# Designing a minibinder for 8-oxo-dGTP diphosphatase

Target, 8-oxo-dGTP diphosphatase from Bacillota: MEKWDVYDKNRKFLHRTHERGVPIKDGDYHIVAHAWIRNNQKQLLLTKRHPNKPFGDLWEYPGGSIMIGESSLQGVLREIKEEIGVNLDPNNATLLKTERRDQYHDFNDIWLFDQEVDLSETSLQPEEVMDIKWVSKDELNEMEEENLLVPLVYIKELFD

Starting binder: SREAVRRLRSYLSKFSDDDLDMVQAVLDYLKAGDAAAAVAYIGQNSSKDSSNKLVLSIIRELMQQIGDLDLAQREIDARREALAAQ

The predicted pose of the binder on its target:
């Protein structure tokens, strides 16, 4: 059963936990982290949601909820390993942005990893991820226009 | 607006019947005049997968931009008919 550490609206650790599936109490927050993985060609790594998941076939950059006892960085490294089989190097990590999302009771941490990934060596989790690809800025803009993306924050300046 | 309807239709064209059940629930709350309940539904039905929250939130915003909730309903109905015809 998944449990999350709980924080207040100022990201102060409250030393209690929340179980998945229980409504989150007003004033309580958990942490979510996503990985913007960028190669030497300044492309973004996207993953395609498995068709059997809710809102399947949409594309996103990967991430998930941070579990009990994890830092944001530890959790995002774990999520990437689980979803696509990639060992991201924490020495390549930059925290780009943290966003408090009151309507979702979370803080969303967006990490940047400048790291080459050989897509032929990835191991996609078969129930979660259908496909994986590198995209350029123009490709991302096309995908946005076609409503193919989960509406995450897409930091277009990172393609420059 | 016509752009909001076009965007809604484009998203819905990728949605399954199970996805449409969640979209219908959001629309029902909006028809009842209870936007706060629509937001609460989105937060509670996202489980651990934050992408579900984001997608449902954009759909809610599009339906509110359209304003004519019967028109939003017709777009959902059209997608269900298309799925049934497959």
């Amino acid at each position: 059963m998944e449990k999350w550490d709980v924080y207040d609206k100022n990201r102060k650790f409250l030393h209690r936990t929340h179980e998945r599936g229980v409504p989150i109490k007003d004033g309580d927050y958990h942490i979510v982290a996503h990985a913007w993985i960028r190669n030497n060609q300044k492309q973004l790594l996207l993953t395609k949601r498995h068709p059997n998941k809710p809102f399947g076939d949409l594309w996103e950059y990967p991430g998930g909820s941070i579990m009990i006892g994890e830092s944001s960085l530890q959790g995002v490294l774990r999520e990437i390993k689980e979803e696509i089989g990639v060992n991201l190097d924490p020495n390549n990590a930059t925290l780009l942005k943290t966003e408090r999302r009151d309507q979702y009771h979370d803080f969303n941490d967006i990490w940047l990893f400048d790291q080459e990934v050989d897509l032929s060596e990835t191991s996609l989790q078969p129930e979660e991820v259908m496909d994986i690809k590198w995209v350029s800025k123009d490709e991302l803009n096309e995908m946005e226009e076609e409503n193919l993306l989960v509406p995450l924050v897409y930091i277009k300046e990172l393609f420059d | 607006s016509r752009e909001a309807v076009r965007r809604l239709r484009s998203y819905l064209s990728k949605f399954s019947d199970d996805d449409l059940d969640m979209v219908q629930a959001v629309l029902d709350y909006l028809k009842a005049g209870d936007a706060a309940a629509a937001v609460a539904y989105i937060g509670q039905n996202s489980s651990k997968d934050s992408s579900n929250k984001l997608v449902l939130s954009i759909i809610r915003e599009l339906m509110q931009q359209i304003g004519d909730l019967d028109l939003a309903q017709r777009e959902i109905d059209a997608r269900r008919e298309a799925l049934a015809a497959q």

All structures and changes in binding here are predicted, not measured.

## K14H/V39K/D49E

The binder's K14 touches target L148, V39 touches target Q103, and D49 forms salt bridges with target R49 and K53. Does K14H/V39K/D49E gain or lose affinity against its parent, the best design so far?

It loses predicted affinity. H14 adds target L58, but K39 and E49 make no lasting contact. The longer glutamate may misplace its charge.

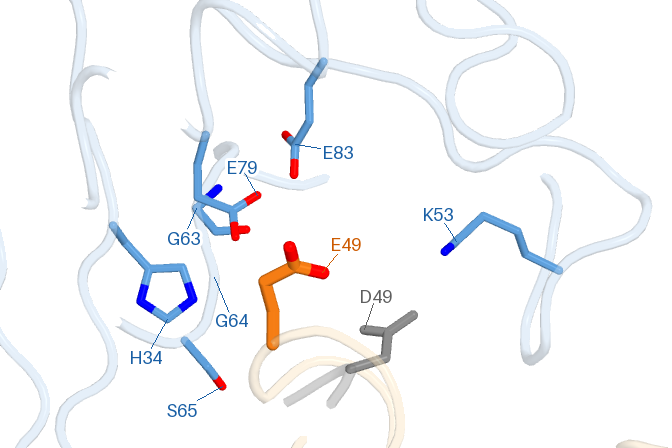
D49E near target K53 and H34, with the old side chain gray, the new one orange and target residues blue. Each close-up shows one of several predicted models, with close polar atoms joined by dashes; the description keeps to bonds found in a majority of the models.

## S10E/K48S/N52M

S10 hydrogen-bonds to target N147, K48 meets target R20, and N52 bonds to target R49 beside P54 and F55. Would S10E/K48S/N52M outperform the parent?

No, it is predicted to do far worse, with no reliable binding mode. Methionine cannot replace asparagine's hydrogen bond, which may contribute.

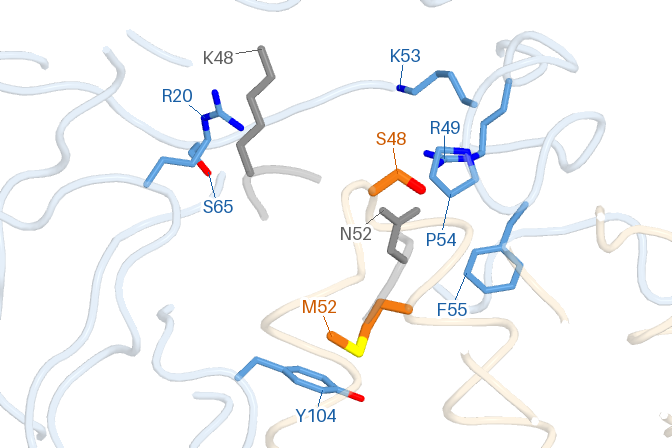
N52M and K48S overlaid on the parent's pose, near target R20, R49 and F55.

## K14P/K48Q/K53L

K14 and K48 touch target L148 and R20, while binder K53 bonds to target Y104 and pairs with D106. Is K14P/K48Q/K53L predicted to bind more strongly?

No, it appears weaker. P14 and Q48 find other partners, and L53 keeps only the packing against target Y104. Lost polar bonds, or proline straining the first helix, could be responsible.

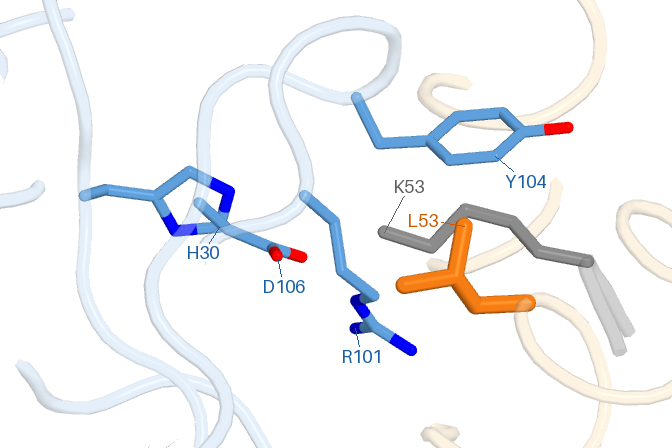
K53L beside target Y104 and D106.

## Y11H/K48H/K53Y

Y11 rests against target N147, K48 against target R20, and binder K53 engages target Y104 and D106. Does Y11H/K48H/K53Y gain or lose affinity?

Predicted affinity falls sharply, and the placement becomes uncertain. Removing the lysine at 53 again accompanies a loss, though the other substitutions may share the blame.

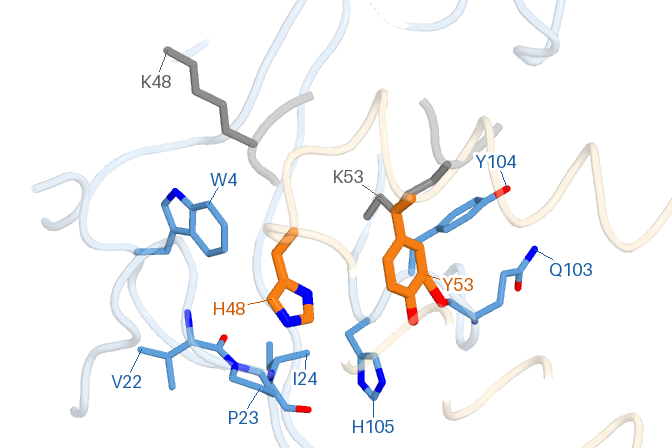
K53Y and K48H near target P23, Y104 and H105.

## R7K/S10T/M22I

R7 grazes target N147, S10 bonds to it, and M22 lies against target F55. Would R7K/S10T/M22I beat the parent?

No, it fares far worse in prediction, without a dependable docking. The substitutions look conservative, but threonine and isoleucine branch near the backbone and may fit these helical sites poorly.

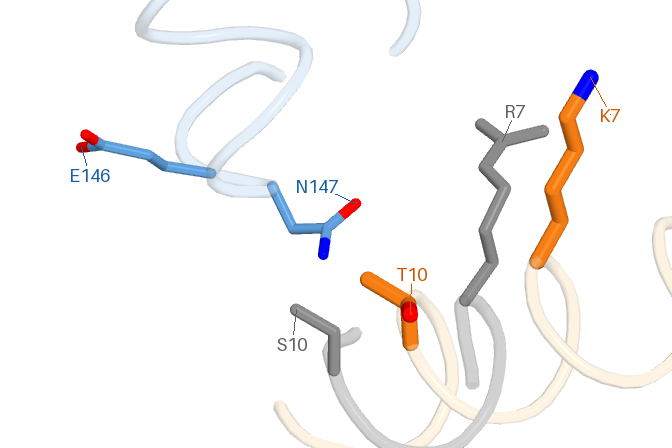
S10T and R7K beside target E146 and N147.

## D18A/A25R/N52E

D18 and A25 have no regular target partner, while N52 bonds to target R49 and touches P54 and F55. Is D18A/A25R/N52E predicted to bind more strongly?

Yes, it appears stronger and becomes the parent. E52 keeps the packing but not the hydrogen bond, and A18 and R25 make no lasting contact. Binder Q44 now reaches target H105, and S46 reaches target W4 and G21. A negative charge may suit nearby target R49, but no substitution can be credited alone.

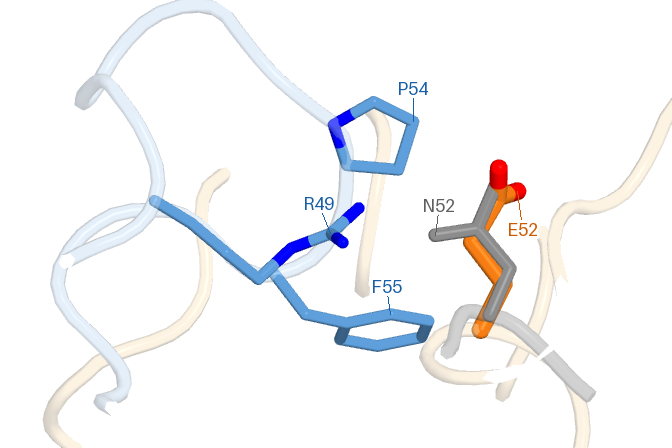
N52E beside target R49, P54 and F55.

## R7Y/K48R/S51G

R7 now bonds to target N147, K48 only brushes target R20, and S51 bonds to target E60 beside V150. Does R7Y/K48R/S51G gain or lose affinity?

It loses heavily in prediction, leaving no trustworthy complex. Glycine removes the serine hydroxyl and may loosen the fourth helix.

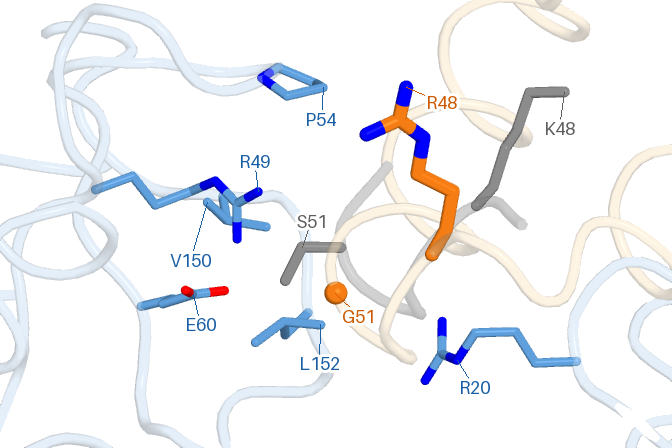
S51G and K48R near target R20, E60 and V150.

## K48F/L54Q/L71E

K48 skims target R20, L54 sits against target V150 and P151, and L71 has no target partner. Would K48F/L54Q/L71E outperform the parent?

Yes, it is predicted to, and it becomes the new parent. Q54 hydrogen-bonds to target R101 and the P151 backbone, while F48 and E71 add little direct contact. Binder E52 gains a salt bridge to target R49, and Q44 and S46 bond to target D26 and H18. The benefit may be spread across these polar contacts.

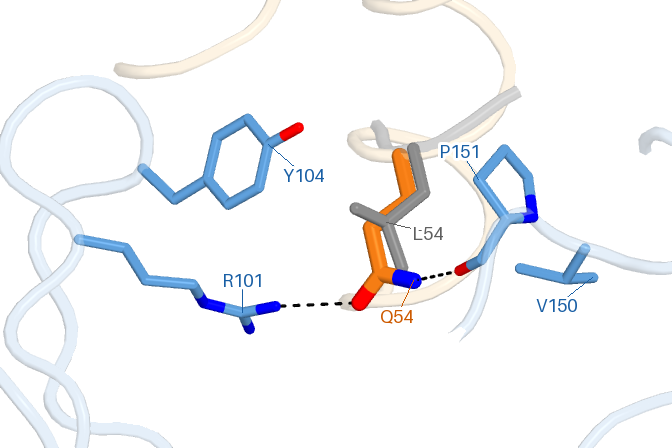
L54Q among target R101, Y104, V150 and P151.

## K53M/L56E/R60H

Binder K53 bonds to the target's Y104 backbone, L56 covers target F55, and R60 bonds to target Q103. Is K53M/L56E/R60H predicted to bind more strongly?

No, it appears far weaker, with no credible placement. The lysine's amine is gone, and a carboxylate probably makes a poor neighbor for the target's F55 ring.

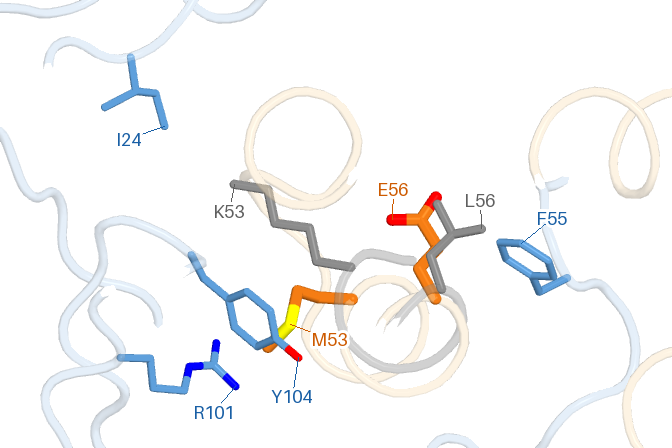
K53M and L56E overlaid on the parent's pose, near target F55 and Y104.

## Q44W/Q54L/V55A

Q44 meets target I24, D26 and H105, Q54 bonds to target R101 and P151, and V55 touches target F55 and V150. Does Q44W/Q54L/V55A gain or lose affinity?

It loses predicted affinity. W44 retains target I24 and H105 but drops D26, L54 forfeits glutamine's hydrogen bonds, and A55 no longer reaches target V150. The first helix also sheds contacts. Shrinking the valine plausibly loosens the hydrophobic packing.

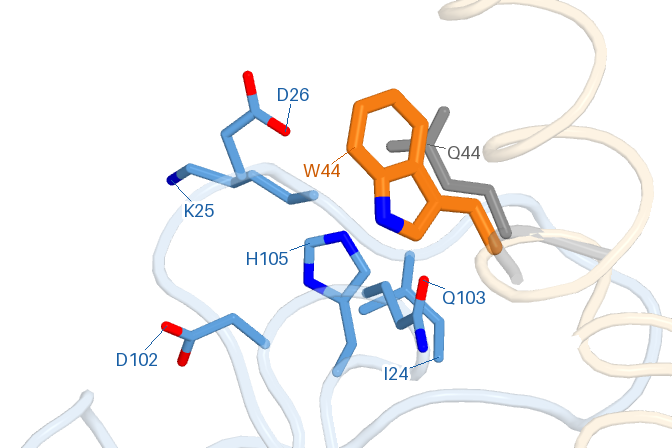
Q44W near target I24, D26 and H105.

## V26I/V39I/Q54A

V26 has no target partner, V39 grazes target Q103, and Q54 bonds to target R101 and P151. Would V26I/V39I/Q54A beat the parent?

No, they are predicted to tie, so the parent stays. I39 settles against target Q103, and A54 touches target P151 and bonds through its backbone to Y104. Glutamine's hydrogen bonds seem dispensable, or are compensated here.

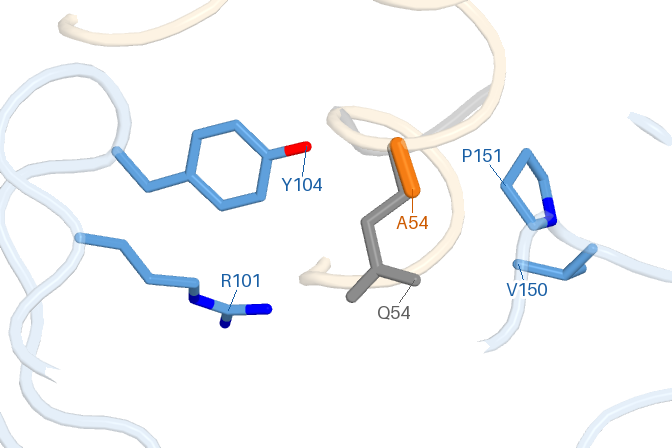
Q54A among target R101, Y104, V150 and P151.

## Q44D/Q54L/S57G

Q44 bonds to target I24 and D26, Q54 to target R101 and P151, and S57 to target Y104. Is Q44D/Q54L/S57G predicted to bind more strongly?

No, it appears comparable and is not kept. D44 approaches the like charge of target D26 but keeps the backbone bond to I24 and bonds to H105. L54 packs against target Y104, V150 and P151, while G57 hardly reaches Y104. Since leucine is tolerated here, Q44W or V55A more likely explains the earlier loss.

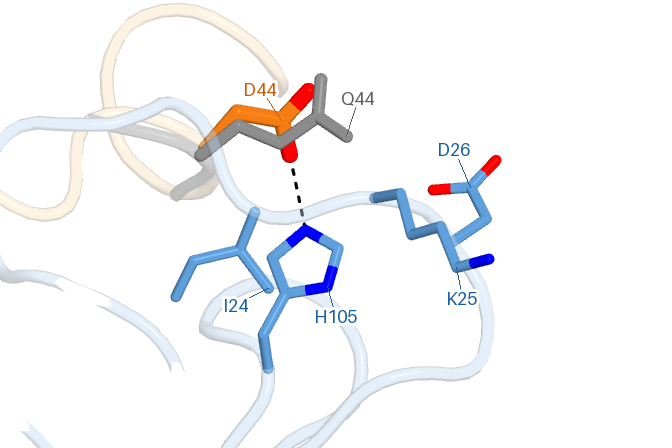
Q44D near target I24, D26 and H105.

## F15L/Q44V/R60Q

F15 lies against target F55, Q44 engages target I24, D26 and H105, and R60 bonds to target Q103. Does F15L/Q44V/R60Q gain or lose affinity?

Predicted affinity drops steeply, with no convincing binding mode. Leucine gives up ring-to-ring packing and valine has no side-chain hydrogen bonds to offer, so either could matter.

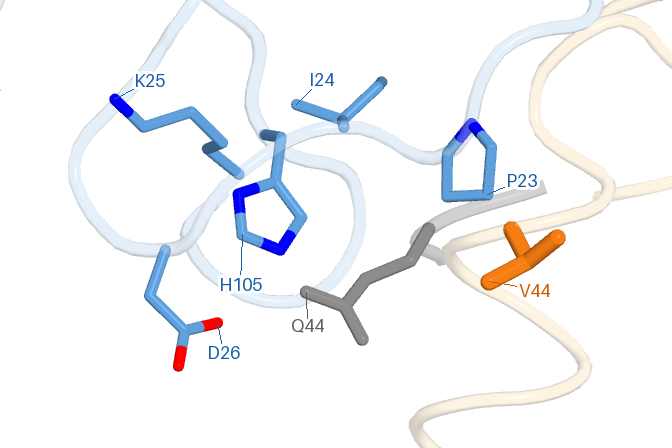
Q44V overlaid on the parent's pose, near target I24, D26 and H105.

## Y11M/F15H/S51Q

Y11 touches target N147, F15 touches target F55, and S51 bonds to target E60. Would Y11M/F15H/S51Q outperform the parent?

No, it is predicted to fall far behind. H15 still meets target F55, but M11 loses contact, and binder S10 and K14 lose contacts too. Q51 bonds to target H34 instead of E60. A weakened grip by the first helix and a bulkier residue at 51 are both plausible causes.

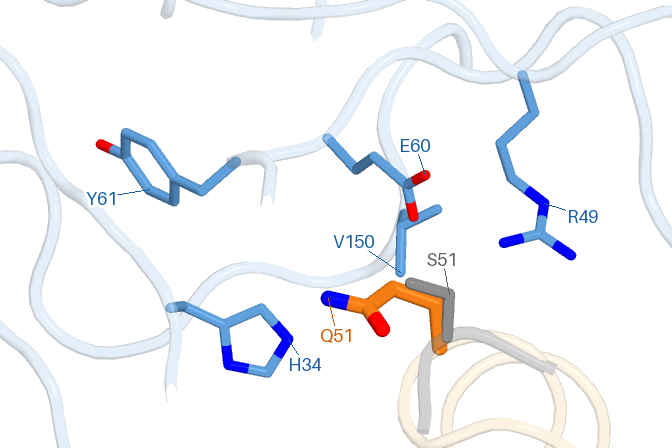
S51Q near target H34, E60 and V150.

## R7H/S50H/R60L

R7 pairs with target E144 and bonds to N147, S50 bonds to target R101, and R60 to target Q103. Is R7H/S50H/R60L predicted to bind more strongly?

No, it appears comparable, and the parent stands. H50 keeps target R101 and adds packing with V32, H34 and L152. H7 retains only target N147, and L60 loses contact. The added packing may offset the lost polar bonds.

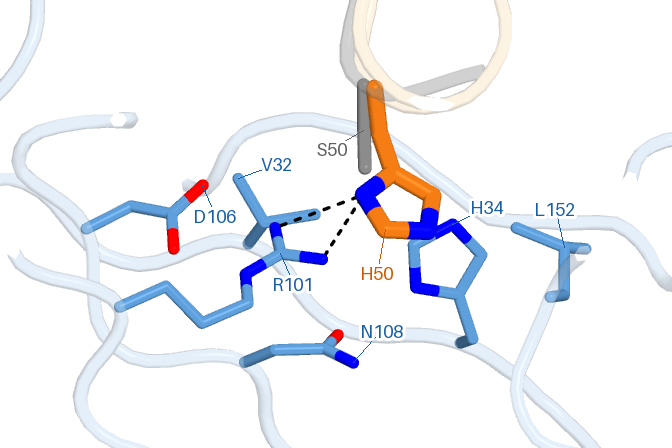
S50H among target V32, H34, R101 and L152.

## Y11A/E52R/S57G

Y11 touches target N147, E52 forms a salt bridge with target R49, and S57 bonds to target Y104. Does Y11A/E52R/S57G gain or lose affinity?

It suffers a large predicted loss and cannot be placed reliably. S57G was tolerated before, so suspicion falls on the missing tyrosine and on a positive charge facing target R49.

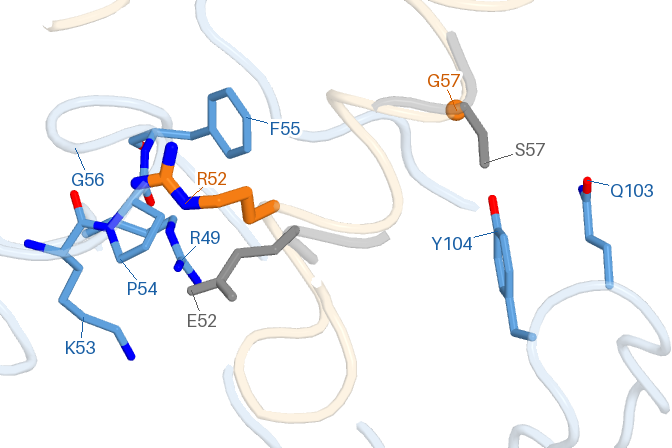
E52R and S57G overlaid on the parent's pose, near target R49, F55 and Y104.

## What does this target want from a binder?

The best design carries D18A/A25R/K48F/N52E/L54Q/L71E and is predicted to bind far better than the start, with a confidently modelled interface.

Final binder: SREAVRRLRSYLSKFSDADLDMVQRVLDYLKAGDAAAAVAYIGQNSSFDSSEKQVLSIIRELMQQIGDLDEAQREIDARREALAAQ

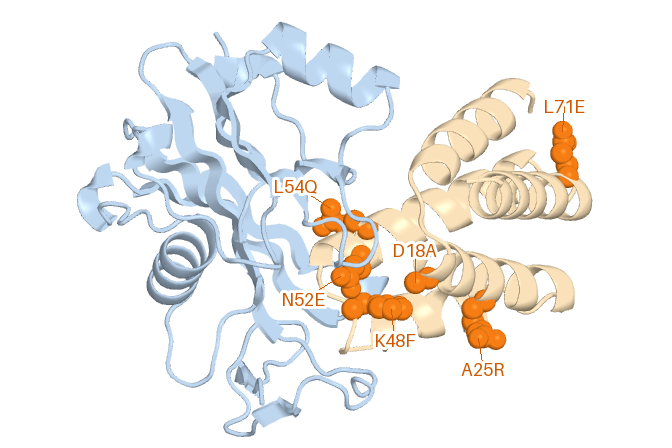
The final complex, with the target pale blue, the binder pale orange and side chains that differ from the start as orange spheres.

The predictions favor hydrophobic cover for target F55, supplied by binder F15, M22, V55 and L56. They favor acidic side chains at binder 49 and 52 facing target R49, a small hydroxyl at 51 for target E60, and lysine at 53 beside target Y104. Binder S10 and Y11 hold target N147, while Q44 and S46 engage the stretch from target H18 to D26.

Binder position 54 accepts glutamine, leucine or alanine, and 50, 57 and 60 each show some latitude. The predictions discourage replacing binder S10, Y11, F15, S51 or K53, lengthening D49, or placing a positive charge at 52. Because every candidate combines several substitutions, these preferences remain inferences.